# Antibody replacements against a PglD N-terminal domain-containing protein

The target is a PglD N-terminal domain-containing protein from *Acinetobacter parvus*.

Target sequence: MHLQAIVAVGNNALRLQWQQTVLGLGIELTSVIHPHSMISPTAQIGLGVSVMAGCIISRKTVINDGVILNIGALLDHDVVIEQFAHLSVGVKVAGGQTIAAHSFLEVGTCILH

Starting Fv, numbered sequentially along each chain: VH: QVQLVQSGAEVKKPGSSVKVSCKASGYTSTNSVIHWVRQAPGQGLEWIGWIYNLNGQTEYNEKFKGKATITADESTNTAYMELSSLRSEDTAVYYCARNDLGGGIAYWGQGTLVTVSS VL: DIQMTQSPSTLSASVGDRVTITCRSSQSVINFFRINLLEWYQQKPGKAPKLLIYKASTLQSGVPARFSGSGSGTEFTLTISSLQPDDFATYYCFQLYWLPFTFGQGTKVEVK

The predicted pose of the binder on its target:
Amino acid sequence: MHLQAIVAVGNNALRLQWQQTVLGLGIELTSVIHPHSMISPTAQIGLGVSVMAGCIISRKTVINDGVILNIGALLDHDVVIEQFAHLSVGVKVAGGQTIAAHSFLEVGTCILH
Amino acid sequence: QVQLVQSGAEVKKPGSSVKVSCKASGYTSTNSVIHWVRQAPGQGLEWIGWIYNLNGQTEYNEKFKGKATITADESTNTAYMELSSLRSEDTAVYYCARNDLGGGIAYWGQGTLVTVSS
Amino acid sequence: DIQMTQSPSTLSASVGDRVTITCRSSQSVINFFRINLLEWYQQKPGKAPKLLIYKASTLQSGVPARFSGSGSGTEFTLTISSLQPDDFATYYCFQLYWLPFTFGQGTKVEVK
Repeated sequence: MHLQAIVAVGNNALRLQWQQTVLGLGIELTSVIHPHSMISPTAQIGLGVSVMAGCIISRKTVINDGVILNIGALLDHDVVIEQFAHLSVGVKVAGGQTIAAHSFLEVGTCILH
Repeated sequence: QVQLVQSGAEVKKPGSSVKVSCKASGYTSTNSVIHWVRQAPGQGLEWIGWIYNLNGQTEYNEKFKGKATITADESTNTAYMELSSLRSEDTAVYYCARNDLGGGIAYWGQGTLVTVSS
Repeated sequence: DIQMTQSPSTLSASVGDRVTITCRSSQSVINFFRINLLEWYQQKPGKAPKLLIYKASTLQSGVPARFSGSGSGTEFTLTISSLQPDDFATYYCFQLYWLPFTFGQGTKVEVK
């Protein structure tokens, strides 16, 4: 039997701990993408990523392992979301920006040029 | 080039607190992470925690939760680390270090020796 | 916590020698895109650490080309192709994938 799992805990430290546990059990991580999100064919999505409803991920944007993109997050082109970051509801990120690993951006945060 | 200048050495008594500053000069990115690292005499390096300049979020090594408090003042480009309830085992050199995301942690302060003695 | 174990703890070498230091992590530090979140630092007594290598193999600007990094996942190597007098120092590996971020215990490279 080939099991796959997703860890959807919002707290970054706890999500990291659970992903480590899941991998230690020999279980593969997967990513879950809500069908009402829009993802450019040139965007790249890592493992253990959750993409919630209403997200838009534009061209060449990279979403690293364990990231949560919460409801309605909007990422312009060439954005990099480093591992285990959580972008909360309605976060907006301007093109070319990088968001630090393990960070949490609160509801409605706008990251400008 | 970014330069990080830390506050001077401190000699403290057990039970007191100390606040180490780390001022950035030169061109600085507003989207950067400041790490704090300690080195006890004759020992290796330990990661204490970080602050994300963008939003002031902090992350701590659990070992230092309750001991260290990391803050920043954006108007002065200065990060701070306060150590509370000092004990002799807190004697160490404390470094700040800056990562302008996308690369490694390339910019280091000169270190601040904190000595805790009775 | 991820344990980072360096080998050897102390290394005696002469100018001109090829020096190899290994670093083993107790858990993989590679991401899905095959990027290893591992850095190498040099530290001399009384001085701050100096970044040599990031992402396991990328040479930091201003660092001499005799330094190189290799390895992936759980085992990493720092190589100095021809040791120079300036290279006698202590070297640390550092992982920044798993919290807390952790250093290896260090490898002292000293004069034979």

All structures here are predicted, and the binding outcomes are computed from them rather than measured.

## Round 1: heavy L101P, light L37Y

Heavy L101, in CDR-H3, rests against target T98 and A100, while light L37, in CDR-L1, only grazes target Q83. Replacing both is predicted to be helpful, and this design becomes the reference. Heavy P101 holds no steady contact, but light Y37 hydrogen-bonds to target N64 and E82. Its longer reach and hydroxyl plausibly suit this polar patch, though neither replacement is tested alone.

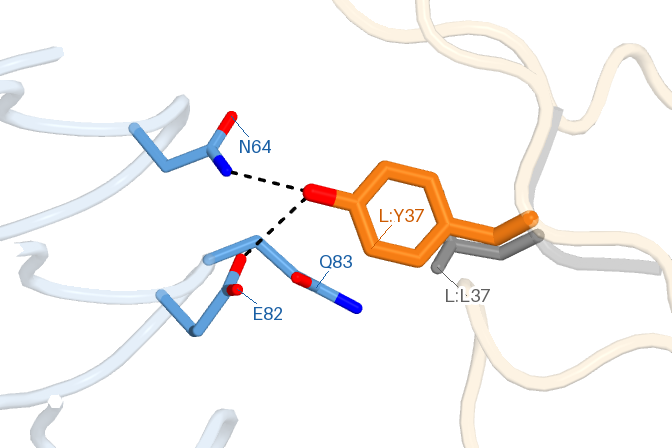
Light L37Y beside target N64, E82 and Q83, with the old side chain gray, the new one orange and the target blue. Throughout, dashed lines are the polar contacts of just the one model drawn; the text goes by what most predictions agree on, which may be fewer bonds.

## Round 2: heavy N31Q, light F32Y/Y97G

Heavy N31 hydrogen-bonds to target Q97 and the T98 backbone. Light F32 lies against target G46 and L47. Light Y97, in CDR-L3, hydrogen-bonds to target D65 and packs against Q83 and F84. Computed binding goes down sharply, and the reference stands. The antibody can no longer be placed with confidence. Losing the tyrosine side chain is a likely cause, but the other replacements may contribute.

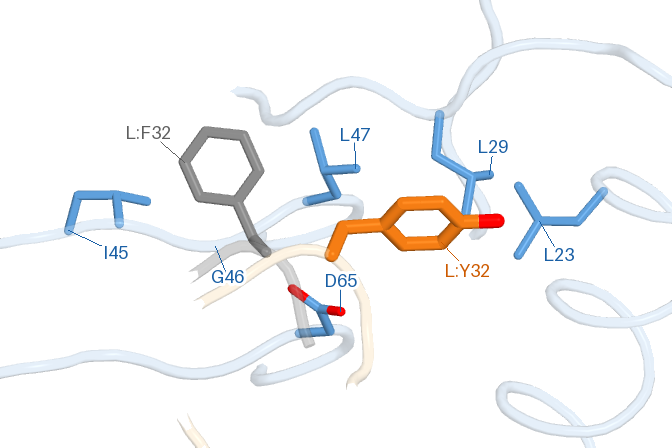
Light F32Y near target G46, L47 and D65.

## Round 3: heavy N31H/Y52F, light F33R

Alongside heavy N31 and its hydrogen bonds, this round changes heavy Y52, which bonds to the target A100 backbone, and light F33, which covers target Q44, I45, G46 and V62. The combination is expected to hurt and is dropped. Heavy H31 keeps the bond to target Q97 but not T98, and heavy F52 lacks the hydroxyl for A100. Light R33 bonds to target Q44 with less packing. The lost bonds to the target backbone may explain the decline.

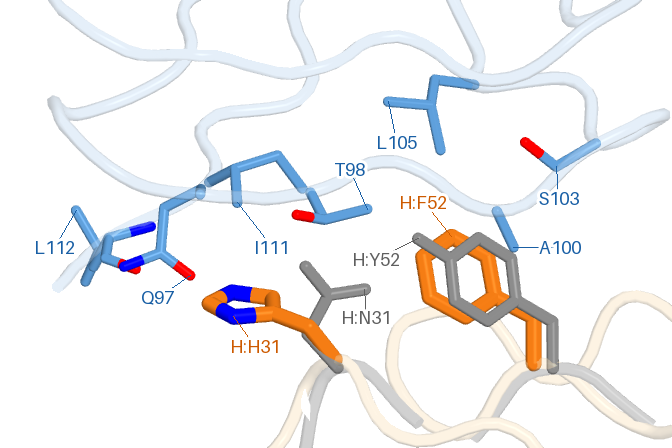
Heavy Y52F and N31H near target Q97, T98, A100 and S103.

## Round 4: light N31S/F101N

Light N31 hydrogen-bonds to target N64, and light F101 sits against target H102. The replacements are predicted to be harmless but bring no gain, so the reference stays. Light S31 just brushes target D65, light N101 has no lasting contact, and light Y37 loses its bond to target N64. These contacts appear dispensable here.

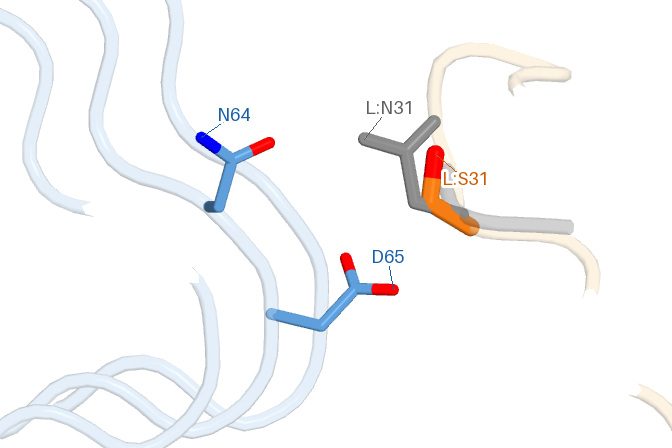
Light N31S beside target N64 and D65.

## Round 5: heavy N53H, light F33N/Y37L

Heavy N53 has no steady partner, light F33 covers the target loop around G46, and light Y37 bonds to target N64 and E82. Together the replacements are predicted to be very harmful, and none is kept. Heavy H53 stays out of contact, light N33 bonds to target Q44, and light L37 only skims target Q83. Leucine cannot supply the tyrosine's hydrogen bonds, which may account for much of the loss.

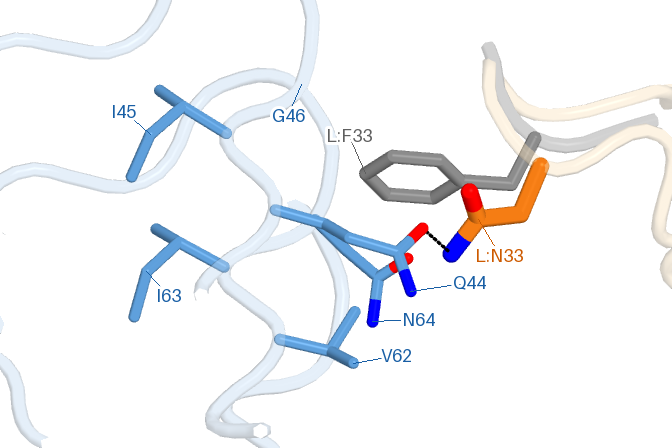
Light F33N near target Q44, I45, G46 and V62.

## Round 6: light Y97L

Light Y97 pairs its bond to target D65 with packing against Q83 and F84. With this replacement alone, computed binding goes down steeply, and the tyrosine stays. No reliable binding pose emerges. Hydrophobic bulk by itself seems a poor substitute for a flat ring tipped with a hydroxyl.

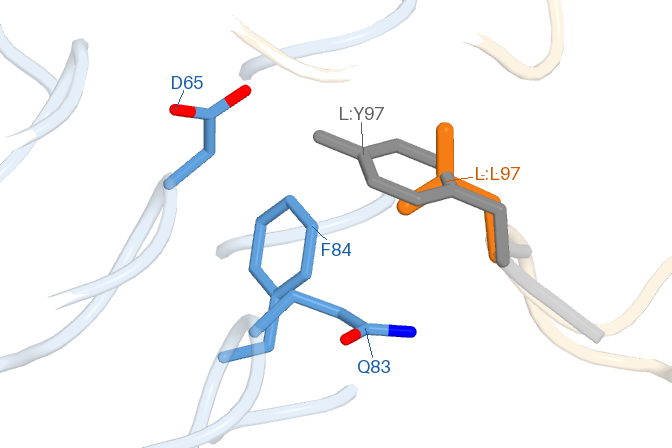
Light Y97L near target D65, Q83 and F84.

## Round 7: light F33Y

Light F33 lays its ring against target Q44, I45, G46 and V62. Adding a hydroxyl is expected to hurt, leaving the reference unchanged. Light Y33 bonds to the backbone of target Q44, I45, G46 and I63, although packing against I45 is lost. The contacts do not readily explain the decline, and extra hydrogen bonds evidently guarantee no gain.

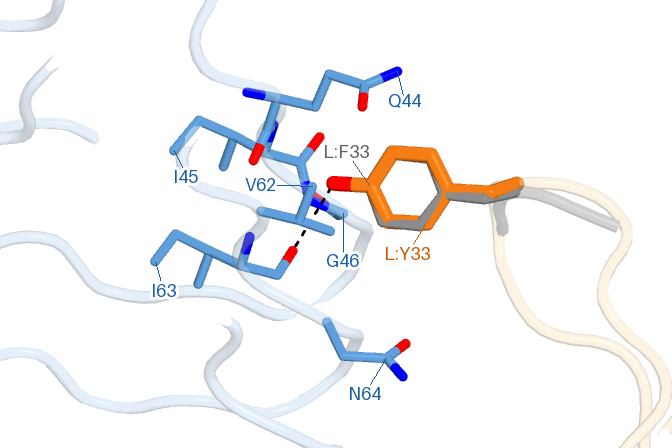
Light F33Y beside target Q44, I45, G46 and I63.

## Round 8: heavy I34D, light F33N/F101Y

Heavy I34 makes no steady contact, light F33 covers the target loop around G46, and light F101 meets target H102. Computed binding goes up, and all the replacements enter the reference. Heavy D34 remains out of contact, and light Y101 still meets target H102. Light N33 bonds to target Q44, while light F32 spreads onto target Q44, I45 and V62. A smaller neighbour may free that ring to cover the patch. Similar shifts occur in rounds 3 and 5, however, so they cannot explain the gain alone.

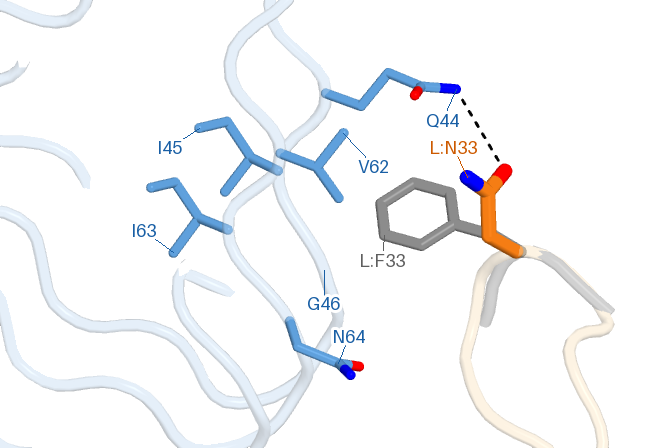
Light F33N beside target Q44, I45 and V62.

## Round 9: heavy E59Q, light Y37L

Heavy E59 lies at the fringe of target H102, and light Y37 bonds to target N64 and E82. This pair is expected to hurt badly and is discarded. Heavy Q59 remains peripheral, heavy Q57 loses its bond to the target H102 backbone, and light L37 forfeits the tyrosine's bonds. The shared replacement with round 5 makes light Y37L the likelier culprit.

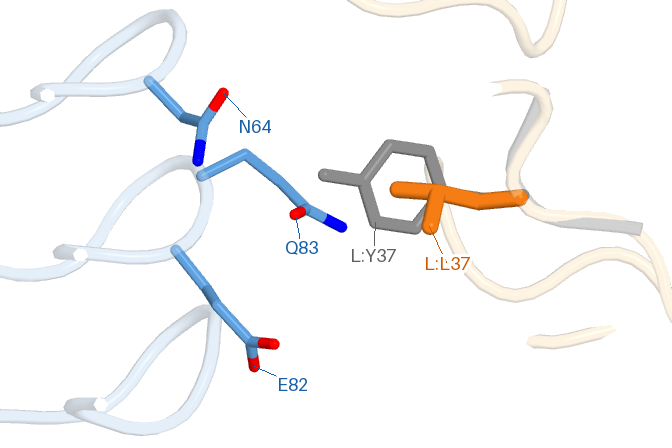
Light Y37L near target N64, E82 and Q83.

## Round 10: light Y37H/Y97H

Light Y37 bonds to target N64 and E82, and light Y97 to target D65. Histidine at both positions is predicted to be harmful, so the tyrosines remain. Light H37 bonds to target Q83 instead. Light H97 packs against Q83 but loses target D65 and F84. These polar rings are probably too short to reach the same partners.

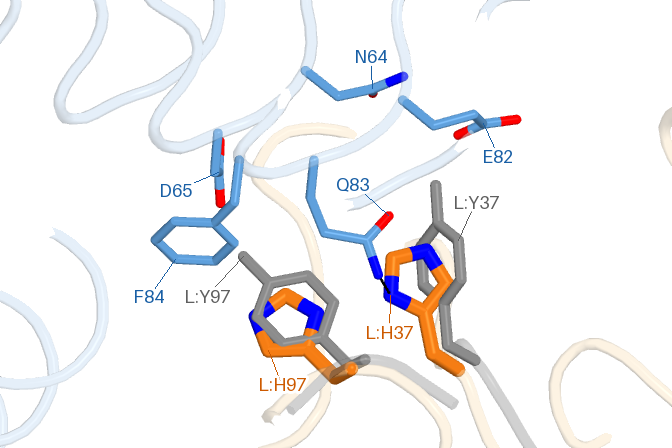
Light Y97H and Y37H among target N64, D65, E82, Q83 and F84.

## Round 11: light Y97L

In the current reference, light Y97 still engages target D65, Q83, F84 and H102. Computed binding again goes down sharply, and leucine is rejected. This time a pose is available, with light L97 touching only target Q83 and light Y37 losing its bond to target N64. The tyrosine may therefore support neighbouring contacts as well as its own.

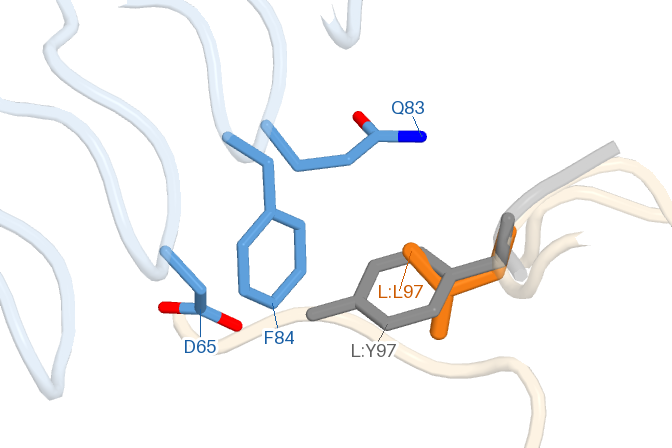
Light Y97L beside target D65, Q83 and F84.

## Round 12: light Y37S/Y97F/Y101W

Light Y37 bonds to target N64 and E82, light Y97 bonds to target D65, and light Y101 rests on target H102. Changing them together is predicted to be strongly harmful, and the reference holds. Light W101 keeps target H102, but light S37 scarcely reaches the target, and light F97 loses target D65 and F84. The pattern suggests that positions 37 and 97 need length and a hydroxyl together.

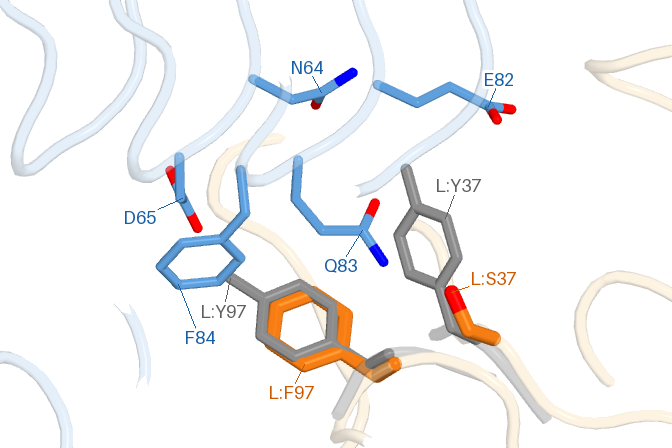
Light Y97F and Y37S near target N64, D65, E82 and F84.

## Round 13: heavy G103D

Heavy G103, in CDR-H3, has no consistent contact with the target. Aspartate here is expected to help and is carried into the reference. Heavy D103 makes no steady contact either, but heavy P101 now settles against target T98 and A100, while heavy N31 loses target Q97. Replacing a flexible glycine may favor a loop shape that seats the proline.

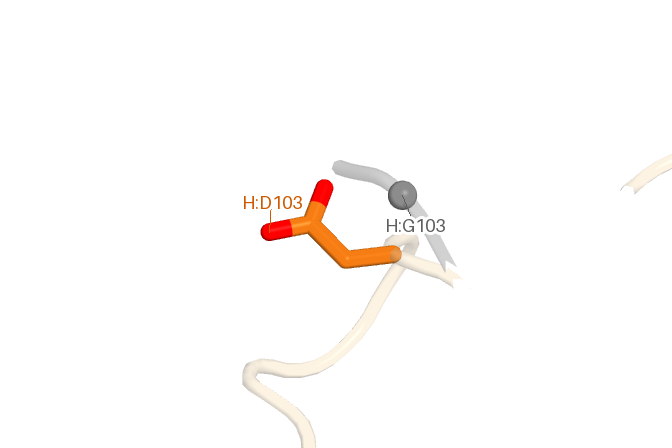
Heavy G103D, with no target residue close enough to be drawn.

## Round 14: light Y37D/L96I/Y101P

Light Y37 bonds to target N64 and E82, the light L96 backbone bonds to target Q83, and light Y101 contacts target H102. Computed binding goes down, and the set is not kept. Light I96 preserves the backbone bond, light P101 loses target H102, and light D37 bonds to target Q83 instead of the tyrosine's partners. A short acidic side chain may be ill suited near target E82.

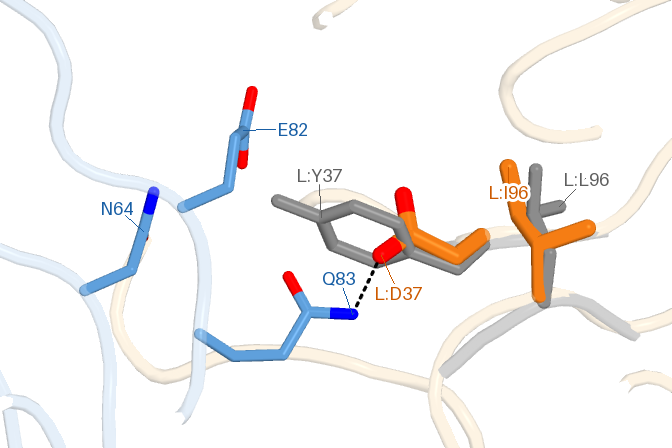
Light Y37D and L96I near target N64, E82 and Q83.

## Round 15: heavy L54G/N55D

In CDR-H2, heavy L54 packs against target I111, and heavy N55 bonds to the target F104 backbone. The pair is expected to hurt greatly, so the reference is retained. Heavy D55 keeps that bond, but heavy G54 makes only glancing contact. Heavy W50 and Q57 also lose their hold on target H102. Lost hydrophobic packing, the added charge or both may unsettle the loop.

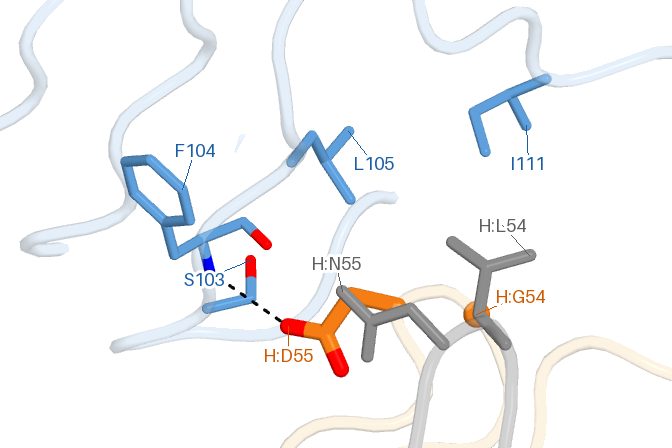
Heavy N55D and L54G near target S103, F104, L105 and I111.

## The resulting design

The best design comes from round 13 and carries heavy I34D/L101P/G103D and light F33N/L37Y/F101Y. It is predicted to bind far better than the start, with a confidently modelled interface.

Final sequence: VH: QVQLVQSGAEVKKPGSSVKVSCKASGYTSTNSVDHWVRQAPGQGLEWIGWIYNLNGQTEYNEKFKGKATITADESTNTAYMELSSLRSEDTAVYYCARNDPGDGIAYWGQGTLVTVSS VL: DIQMTQSPSTLSASVGDRVTITCRSSQSVINFNRINYLEWYQQKPGKAPKLLIYKASTLQSGVPARFSGSGSGTEFTLTISSLQPDDFATYYCFQLYWLPYTFGQGTKVEVK

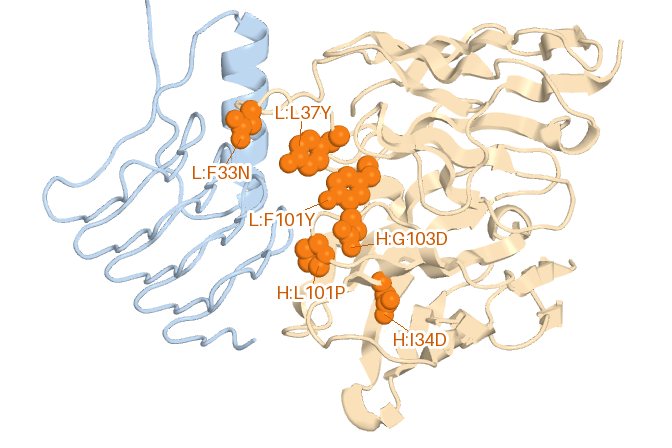
The final complex, with the target pale blue, the binder pale orange and side chains that differ from the start as orange spheres.

## What this target wants

The predictions favor tyrosines at light 97 and 37, long enough to hydrogen-bond to target D65 and to N64 and E82, respectively. The evidence is firmest at light 97, since position 37 never changes alone.

Around them, the favored design has hydrophobic light F32 across the target loop at G46, with small, polar light N33 beside it. Light W98, never varied, covers target L16, Q20, L23 and F84. Heavy Y52, N55 and Q57 bond to the target backbone between A100 and F104, and heavy L54 covers target I111. Aspartate is preferred to glycine at heavy 103, apparently indirectly, while light 31 and 101 look more tolerant.

The predictions argue against shortening either key tyrosine or removing its hydroxyl, against exchanging light F33 for tyrosine, and against combining glycine at heavy 54 with aspartate at heavy 55.